The target was the 3-isopropylmalate dehydratase small subunit: MKGTAWKFGNDIDTDIIVPGRYLIYTDEERLSQHCMEGLDPEFNEKCKKGDFIVAGTNFGCGSSREHAPIALKGVGVSAVIAESFARIFYRNATNVGVPLLEAPGISKIVEDGEEITVDMENATITNENGESIEFKKLPPFMLEILEQGGLIEYLKNKR

The starting antibody Fv, with its heavy (H:) and light (L:) chains each numbered sequentially and target residues left unprefixed, was: VH: QVQLVQSGAEVKKPGASVKVSCKASGYTFTSHNMHWVRQAPGQGLEWMGWIYRGSDYTNFAQIFQGRVTLTRDTSISTAYMDLNRLKSDDTAVYYCARGEIIEGSDSSNILDVWGAGTTVTVSS VL: DIQMTQSPSSLSASVGDRVTITCQASQDVNDELNWYQQQPGKAPKLLIYDASSLYTGVPSRFSGSGSGTDFTFTISSLQPEDIGTYYCQQEFNGRTFGGGTKLEIK

The predicted pose of the binder on its target:
């Protein structure tokens, strides 16, 4: 997978991913129109399907609501890559079908706006200079959930 | 010693505005969110909004949207709350409070350190 | 908005008594519920976060339990310094405080 990296910092709160005034919406389309609005109001206009979010530590901290993962899914990013994720956010995003890639050291090798290559089979991320870093391999059941488009679809397909 | 020191009491007329300051010390100012909470005389606590640690992004309770502005000056570790078009029922003590992140917590903004409060009286 | 209903609104107890305060949310807030103490003339102070986790430096006589919509705060053996008003607060969506429980010592 190839796409442009949108680089952000540490401790990206779910209230930053989807501002509280938009929590009346529950659908991907309306929530995605406000995704990351707290840090970059132009993100929704400029982000292309297949791009990546690259962040520091503790991405998705804050509330356990699913609105933030739903917004991320609706905007069409291929994955969120971070130094680390908040535990409940990680579960919620996987359940709605958003890939989260934990890659310690990613902030040192990826610059904002850079094209990166993500190899899901070999669990590597490569920058424009050919430097590579590994991310934590996803368990097979998580890959299956993500491939089906979320937990609800996964359970439907489990006979 | 984490401290939040607030500006002094204010007396205002209806229709005026007020600006309350909150100076932080004893920690890295930009490492924590700052919240504002008010308490009318004899009443409970009412959350007003917060300003994000990583930028000037703000979020407000719905009843305050359009009337409250939260700002900060990171060079002097100070947060500000502006409330405009004051009414008599805006008479309250206004607190600033630091939003703490606890690793492993389901919440990211527990209010662990509070200022002493600023009394704002709105009377004709 | 999520409404928080706190009971009782006031209560009087003797030193050594077990004190129980309840809080009910209008919708499910998971365990994102905190308890604050406000002594007369002072700013509030955090006691419990995430429904049941004791904040650093808070005496072990304070405890919390519950999840979803129904939450309980307990003082196992009331002390003279526990006088004040106790507030629950949810953080699931916005930040809503309960109406408070005023605790007086007989």
């Amino acid at each position: 997978m190839k796409g442009t990296a949108w680089k952000f910092g540490n401790d990206i709160d779910t209230d930053i991913i989807v501002p509280g005034r938009y929590l009346i919406y529950t659908d991907e389309e309306r929530l995605s129109q406000h995704c990351m609005e707290g840090l970059d109001p132009e993100f929704n206009e400029k982000c292309k399907k297949g791009d990546f979010i690259v962040a520091g530590t503790n991405f998705g901290c804050g509330s356990s609501r699913e609105h933030a993962p739903i917004a991320l899914k609706g905007v069409g990013v291929s994955a969120v890559i971070a130094e680390s994720f908040a535990r409940i956010f990680y579960r919620n995003a996987t359940n709605v079908g958003v890939p989260l890639l934990e890659a310690p050291g990613i902030s040192k090798i990826v610059e904002d706006g850079e094209e990166i290559t993500v190899d899901m089979e070999n669990a590597t991320i490569t920058n424009e200079n050919g430097e590579s870093i590994e991310f934590k391999k996803l368990p097979p059941f998580m890959l299956e959930i993500l491939e089906q488009g979320g937990l609800i679809e996964y359970l439907k397909n489990k006979r | 010693q984490v401290q939040l020191v607030q500006s002094g009491a204010e007396v205002k007329k209806p229709g005026a505005s007020v600006k309350v300051s909150c100076k932080a010390s004893g920690y890295t100012f930009t490492s924590h969110n700052m919240h504002w909470v008010r308490q009318a005389p004899g009443q409970g606590l009412e959350w007003m909004g917060w300003i994000y640690r990583g930028s000037d992004y703000t979020n407000f309770a719905q009843i305050f949207q359009g009337r409250v502005t939260l700002t900060r000056d990171t060079s002097i570790s100070t947060a500000y709350m502006d409330l405009n078009r004051l009414k008599s029922d805006d008479t309250a003590v206004y607190y600033c409070a630091r939003g703490e992140i606890i690793e492993g917590s389901d919440s990211s903004n527990i209010l662990d350190v509070w200022g002493a409060g600023t009394t704002v009286t709105v009377s004709s | 908005d999520i409404q928080m209903t706190q009971s009782p609104s006031s209560l009087s107890a003797s030193v050594g008594d077990r004190v129980t305060i309840t809080c009910q949310a209008s919708q499910d807030v998971n365990d994102e519920l905190n308890w604050y103490q406000q002594q007369p003339g002072k700013a509030p102070k955090l006691l419990i976060y995430d429904a049941s986790s004791l904040y650093t430096g808070v005496p072990s006589r304070f405890s919390g339990s519950g999840s979803g919509t129904d939450f309980t705060f307990t003082i196992s053996s009331l002390q003279p310094e526990d006088i004040g008003t106790y507030y629950c607060q949810q953080e699931f969506n916005g930040r809503t405080f309960g109406g408070g429980t005023k605790l007086e010592i007989k």

All structures and binding effects described here are model predictions, not experimental findings.

Trial 1 made the swap L:E32Y in CDR-L1, which underperformed the starting design in silico. The glutamate had rested against S63 and hydrogen-bonded to both the side chain and backbone of S64, in a target loop. With tyrosine, the complex could not be modelled reliably. A bulky ring probably suited this small, polar site less well than a carboxylate. The starting design remained the baseline.

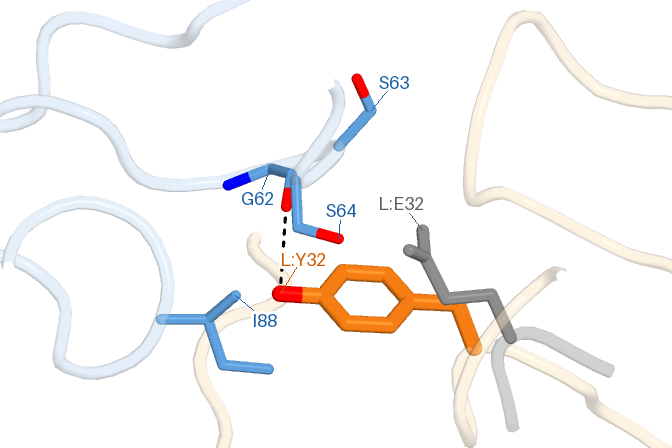
L:E32Y is shown near target G62, S63, S64 and I88, with the old side chain gray, the new one orange and target residues blue. These views use one predicted model apiece and draw its polar contacts as dashes; a bond that most other predictions lack is treated as absent in the text.

Trial 2 tried L:E32D at the same position, and the modelled interface improved greatly. Aspartate kept the hydrogen bonds to S64, added one to S63 and lay against both serines. The same charge on a shorter, less flexible side chain apparently fitted the loop better. CDR-H2 contacts also shifted: H:Y52 and H:Y57 gained hydrogen bonds to the backbones of N10 and D15, respectively, while H:R53 lost its bond to D11. This design became the baseline.

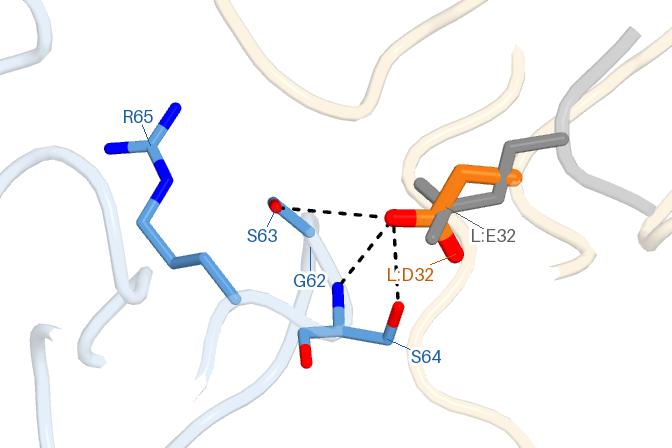
L:E32D is shown beside target G62, S63, S64 and R65.

In trial 3, the CDR-H3 swap H:S108A was predicted to impair binding. The serine had only grazed G62 in the baseline. Alanine settled against C61, but neighbouring H:S107 lost its backbone hydrogen bond with G62, and H:Y57 lost its bond to D15. The hydroxyl may have helped shape the loop despite making little direct contact. The swap was dropped.

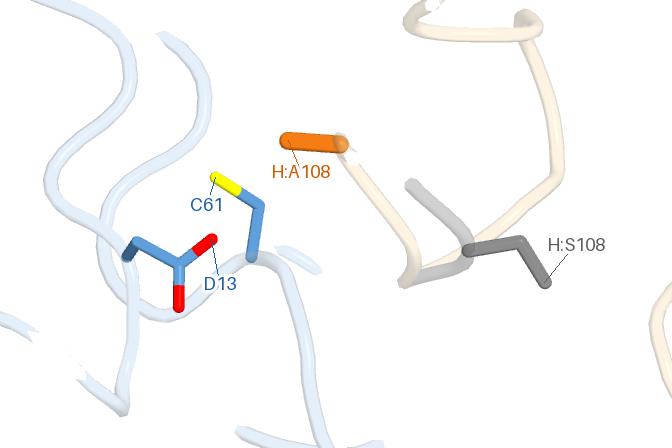
H:S108A is shown with target D13 and C61, the old binder laid onto the new pose.

Trial 4 introduced L:N30Y in CDR-L1 and was predicted to be strongly deleterious. The asparagine had hydrogen-bonded to S64, and no dependable binding pose emerged for the tyrosine variant. Losing a compact polar partner for that serine was a plausible cause, perhaps made worse by the ring's bulk. L:N30 stayed.

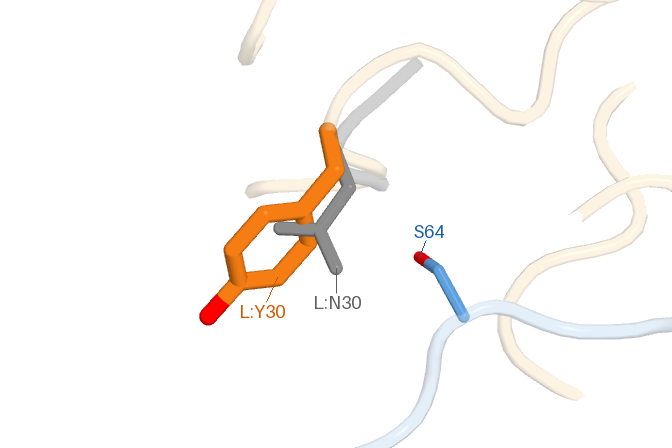
L:N30Y is shown near target S64, the variant laid onto the earlier design's pose.

Trial 5 combined L:D32S/L:N93D, and the pair underperformed the baseline by a wide margin in silico. L:D32 had bonded to S63 and S64, while L:N93, in CDR-L3, had lain against G20 and L23. The variant's placement was too uncertain to read new contacts from it. Removing the carboxylate from the serine loop could have hurt, as could putting a charge beside a leucine, but the trial did not separate the two. Neither swap was kept.

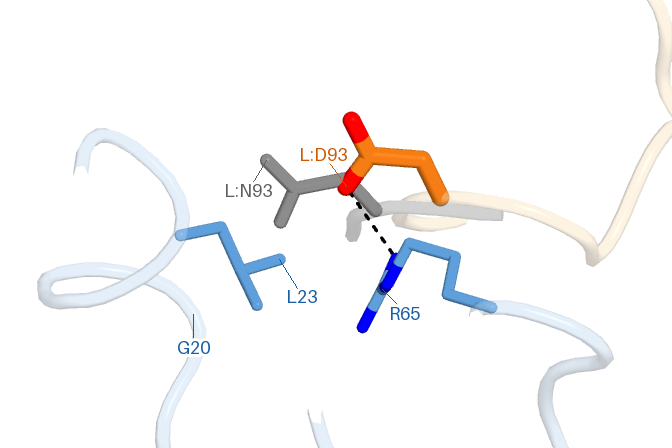
L:N93D is shown with target G20, L23 and R65.

With H:S107F in trial 6, the modelled interface deteriorated sharply. This CDR-H3 serine had nestled against C61 and G62, forming hydrogen bonds with the G62 backbone. Phenylalanine yielded no trustworthy pose. Such a close approach to the target's main chain probably left little room for a ring, and the swap was discarded.

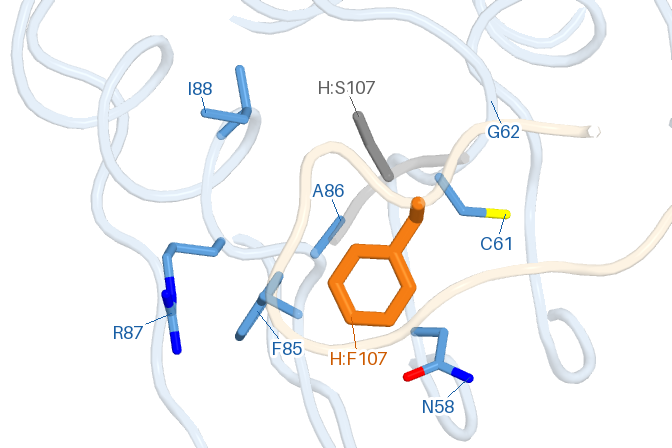
H:S107F is shown among target N58, C61, G62, F85, A86, R87 and I88.

Trial 7 placed H:S55P in CDR-H2, a change predicted to impair binding severely. Serine had only brushed L39. Proline made fuller contact with it, but H:S107, in another loop, lost its backbone bond with G62. These contacts hardly explained so large a penalty, although proline's restricted backbone may have strained CDR-H2. The baseline was unchanged.

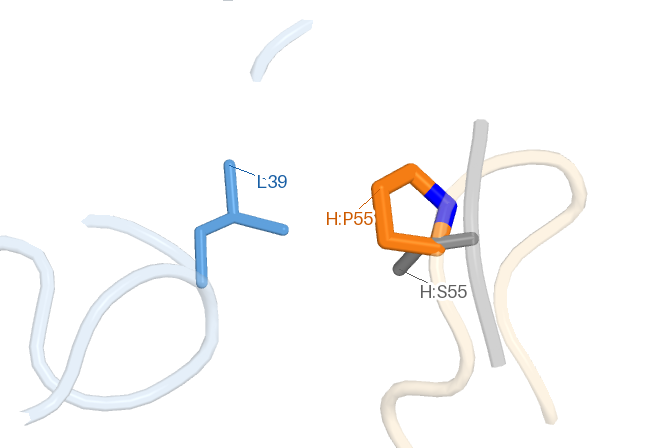
H:S55P is shown next to target L39.

In trial 8, H:N33K in CDR-H1 outperformed the baseline in silico. The asparagine had made no consistent contact with the target, whereas lysine formed salt bridges with D13 and D15. Its length and positive charge appeared well matched to this acidic patch. Nearby, H:R53 gained hydrogen bonds to the N10 and D11 backbone, H:Y52 lost its bond to N10, and H:W50 moved from D13 and I16 onto D15. The swap joined L:D32 in the new baseline.

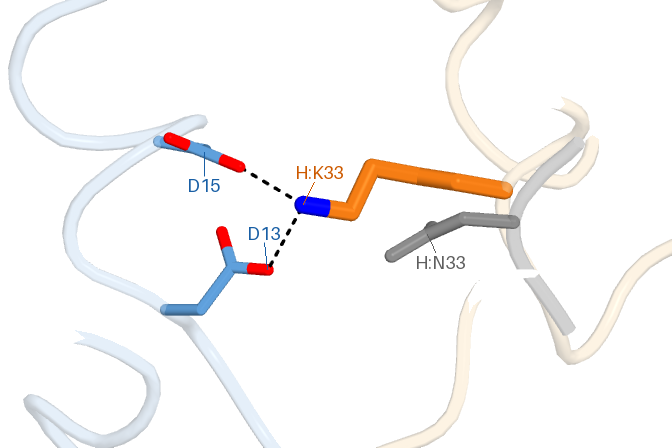
H:N33K is shown with target D13 and D15, the old binder laid onto the new pose.

Trial 9 tested H:I101P in CDR-H3, which was predicted to be highly deleterious. Isoleucine had leaned on C61, while proline held no lasting target contact. In CDR-H2, H:T58 and H:N59 also lost their hydrogen bonds to R21. This suggested that removing the hydrophobic support, or constraining the loop, had disturbed the wider binding pose. Isoleucine was retained.

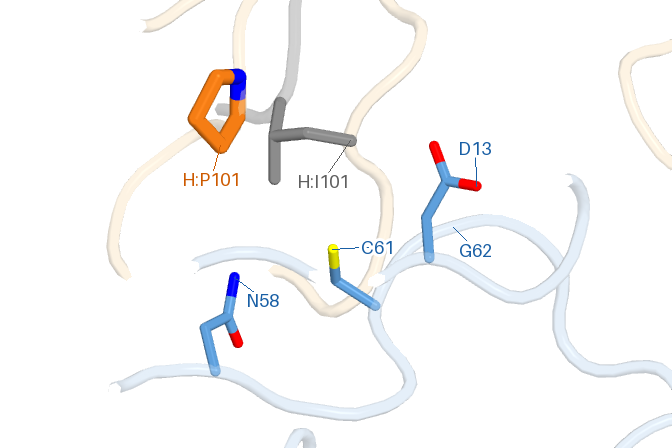
H:I101P is shown with target D13, N58, C61 and G62.

Trial 10 paired H:S108G/L:E91D, and the modelled interface deteriorated. Glycine, like the serine before it, only skimmed G62. In CDR-L3, L:E91 had made marginal contact with G62, S63 and R65, and aspartate stayed marginally in touch with the latter two. The clearest loss was the hydrogen bond from H:N109 to D13, which could not be assigned to either swap. The pair was set aside.

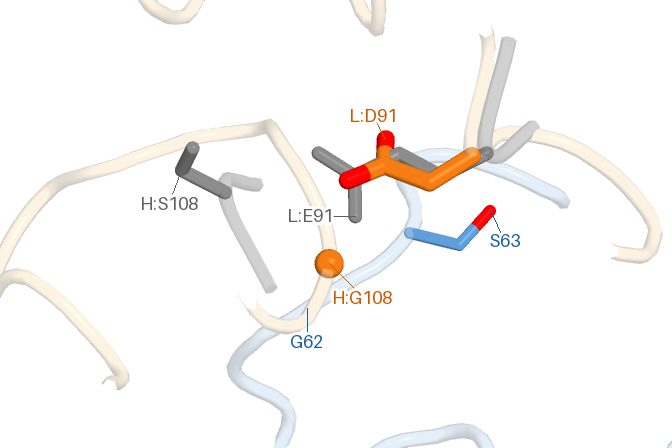
H:S108G/L:E91D is shown near target G62 and S63.

Trial 11 took H:S108G alone, and it too was predicted to impair binding. Both the glycine and H:S107 gained backbone hydrogen bonds with G62, so the contacts did not account for the result. Since alanine had also fared worse, the serine hydroxyl may have helped organise CDR-H3. This swap might have been enough to explain trial 10, leaving the effect of L:E91D unresolved. H:S108 stayed.

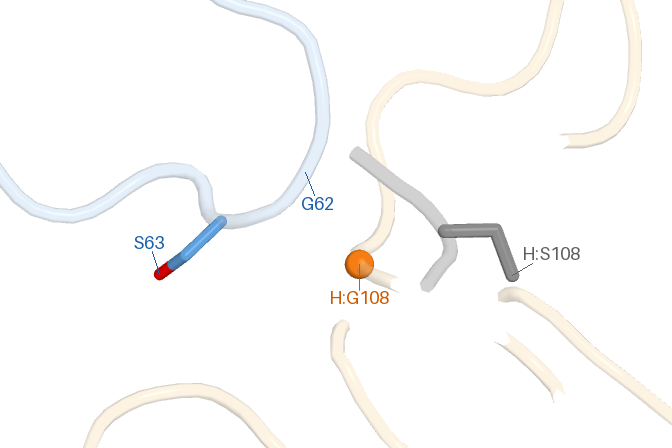
H:S108G is shown beside target G62 and S63.

In trial 12, the CDR-L3 pair L:E91L/L:G94M was predicted to be beneficial. Position 91 went from marginal contacts to a hydrogen bond between its backbone and R65. At position 94, glycine had scarcely reached L23, whereas methionine lay against G20 and R21, plausibly adding nonpolar contact. H:N109 also gained a backbone bond with G62. Against these gains, L:D32 and L:F92 lost their bonds to S63, and L:R95 came close to the like-charged R65. Neither swap could be credited alone, and both entered the baseline.

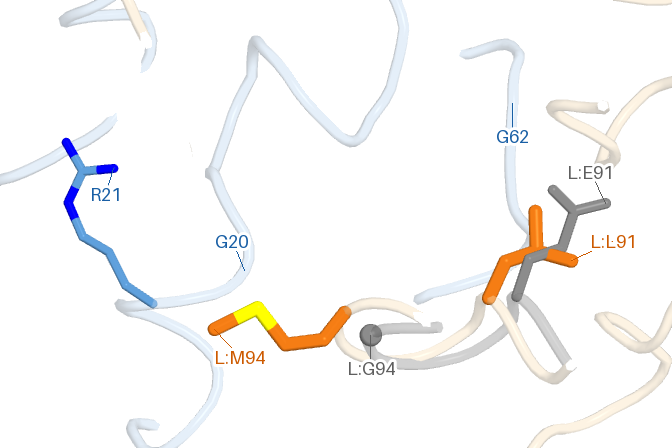
L:E91L/L:G94M is shown with target G20, R21 and G62.

Trial 13 made H:Y57D in CDR-H2 and underperformed in silico. Tyrosine had spread across I16, P19, E37 and G38 while hydrogen-bonding to R21 and E37. Aspartate formed a salt bridge with R21 but otherwise touched only G38. R21, in turn, lost a hydrogen bond from H:N59 and its contact with L:M94. The new charge pair apparently could not replace the ring's broad coverage, and the swap was rejected.

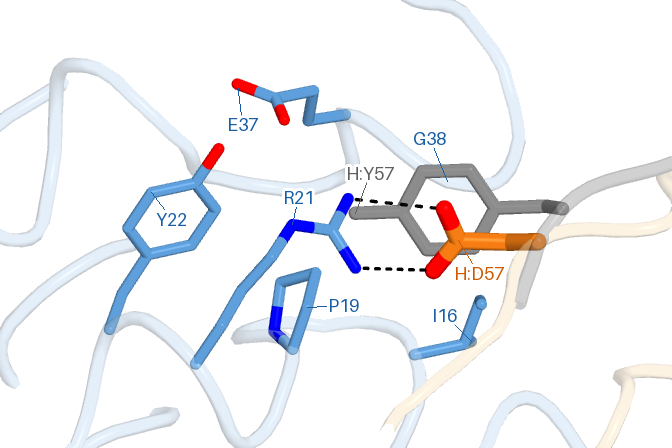
H:Y57D is shown among target I16, P19, R21, Y22, E37 and G38.

The CDR-H3 charge reversal H:E100K, in trial 14, was predicted to be roughly neutral. Neither glutamate nor lysine made sustained contact with the target, which probably explained why the charge mattered so little. The baseline kept its glutamate.

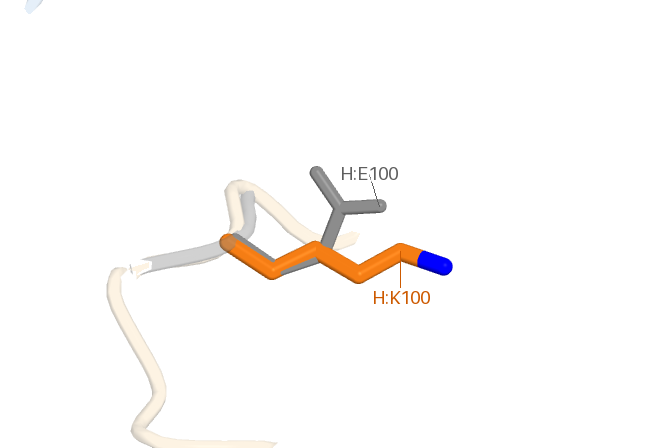
H:E100K is shown with no target residue close enough to be drawn.

Trial 15 returned to CDR-L1 with L:N30L, and the modelled interface deteriorated. Leucine still touched S64 but could not make the asparagine's hydrogen bond. L:D32 regained its bond to S63 while losing some contact with S64. Because leucine is close to asparagine in size, this result and the earlier tyrosine together suggested a need for a compact hydrogen-bonding group. The swap was not carried forward.

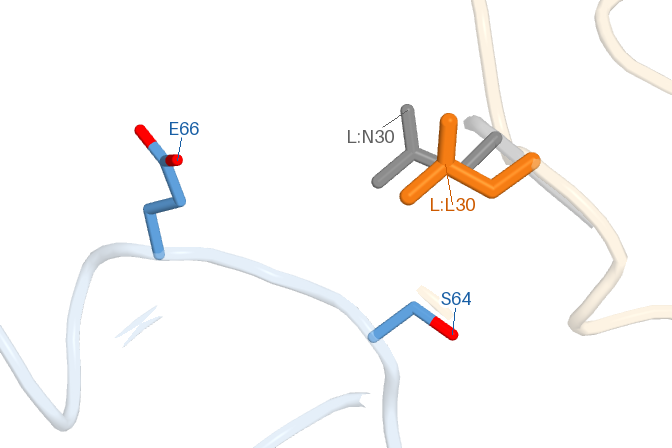
L:N30L is shown near target S64 and E66.

Trial 16 combined H:Y57Q/L:M94E and was predicted to impair binding substantially. Glutamine still touched I16 and G38 but gave up the tyrosine's contacts with P19, R21 and E37. Glutamate lost methionine's hold on G20 and R21 and found no stable partner. The hydrogen bonds from H:T58 and H:N59 to R21 disappeared too. Both swaps stripped contacts from the same region, so their shares of the loss could not be separated, and neither was kept.

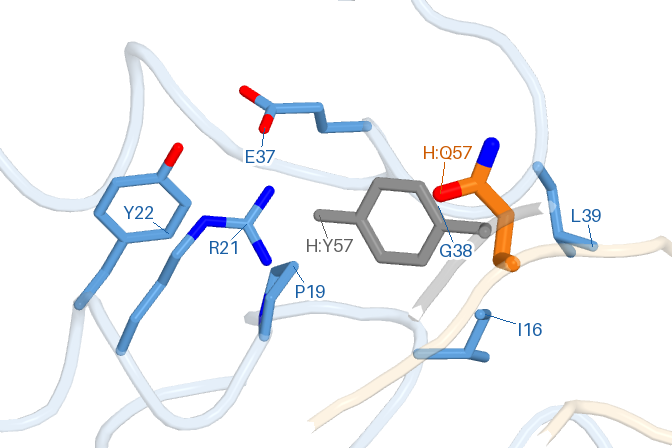
H:Y57Q is shown among target I16, P19, R21, Y22, E37, G38 and L39.

The best design was therefore the baseline from trial 12, carrying H:N33K/L:E32D/L:E91L/L:G94M. It far outperformed the starting design in silico, and its interface was modelled with confidence.

Its sequence was: VH: QVQLVQSGAEVKKPGASVKVSCKASGYTFTSHKMHWVRQAPGQGLEWMGWIYRGSDYTNFAQIFQGRVTLTRDTSISTAYMDLNRLKSDDTAVYYCARGEIIEGSDSSNILDVWGAGTTVTVSS VL: DIQMTQSPSSLSASVGDRVTITCQASQDVNDDLNWYQQQPGKAPKLLIYDASSLYTGVPSRFSGSGSGTDFTFTISSLQPEDIGTYYCQQLFNMRTFGGGTKLEIK

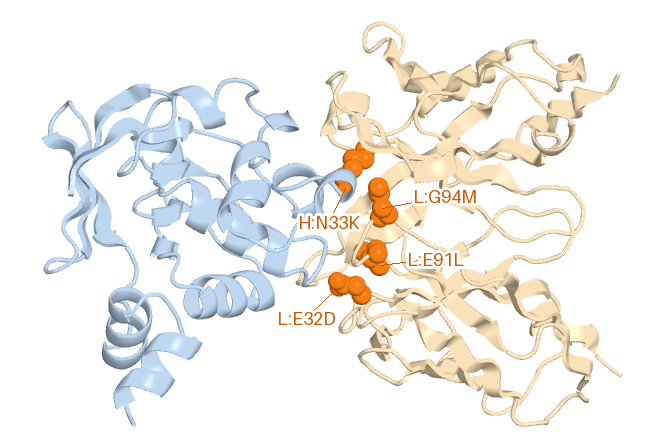
The whole final complex is shown with the target pale blue, the binder pale orange and the side chains that differ from the start as orange spheres.

Overall, the predictions favored a binder matched to several distinct patches. Target D13 and D15 called for positive and polar partners, supplied by H:K33 and H:N109, with L:R95 also pairing with D15. The S63–S64 loop preferred short hydrogen-bonding groups, namely aspartate at L:32 and asparagine at L:30. The surface spanning I16, P19, R21, E37 and G38 favored the broad, hydrogen-bonding ring of H:Y57, with H:T58 and H:N59 also holding R21. Near C61 and G62, the preference was for hydrophobic H:I101 and small serines at H:107 and H:108. L:L91 and L:M94 were favored as a pair, reaching R65 and G20–R21. H:W50, H:Y52, H:R53, L:F92 and the salt bridge from H:D106 to R87 also carried the modelled interface, though these positions were never varied.

The predictions argued against aromatic bulk at L:30, L:32 and H:107, proline at H:55 and H:101, removal of the polar group at L:30 or H:108, and smaller polar replacements for H:Y57. They also warned against judging a swap by one new contact, since an added salt bridge or hydrogen bond could accompany a poorer interface overall.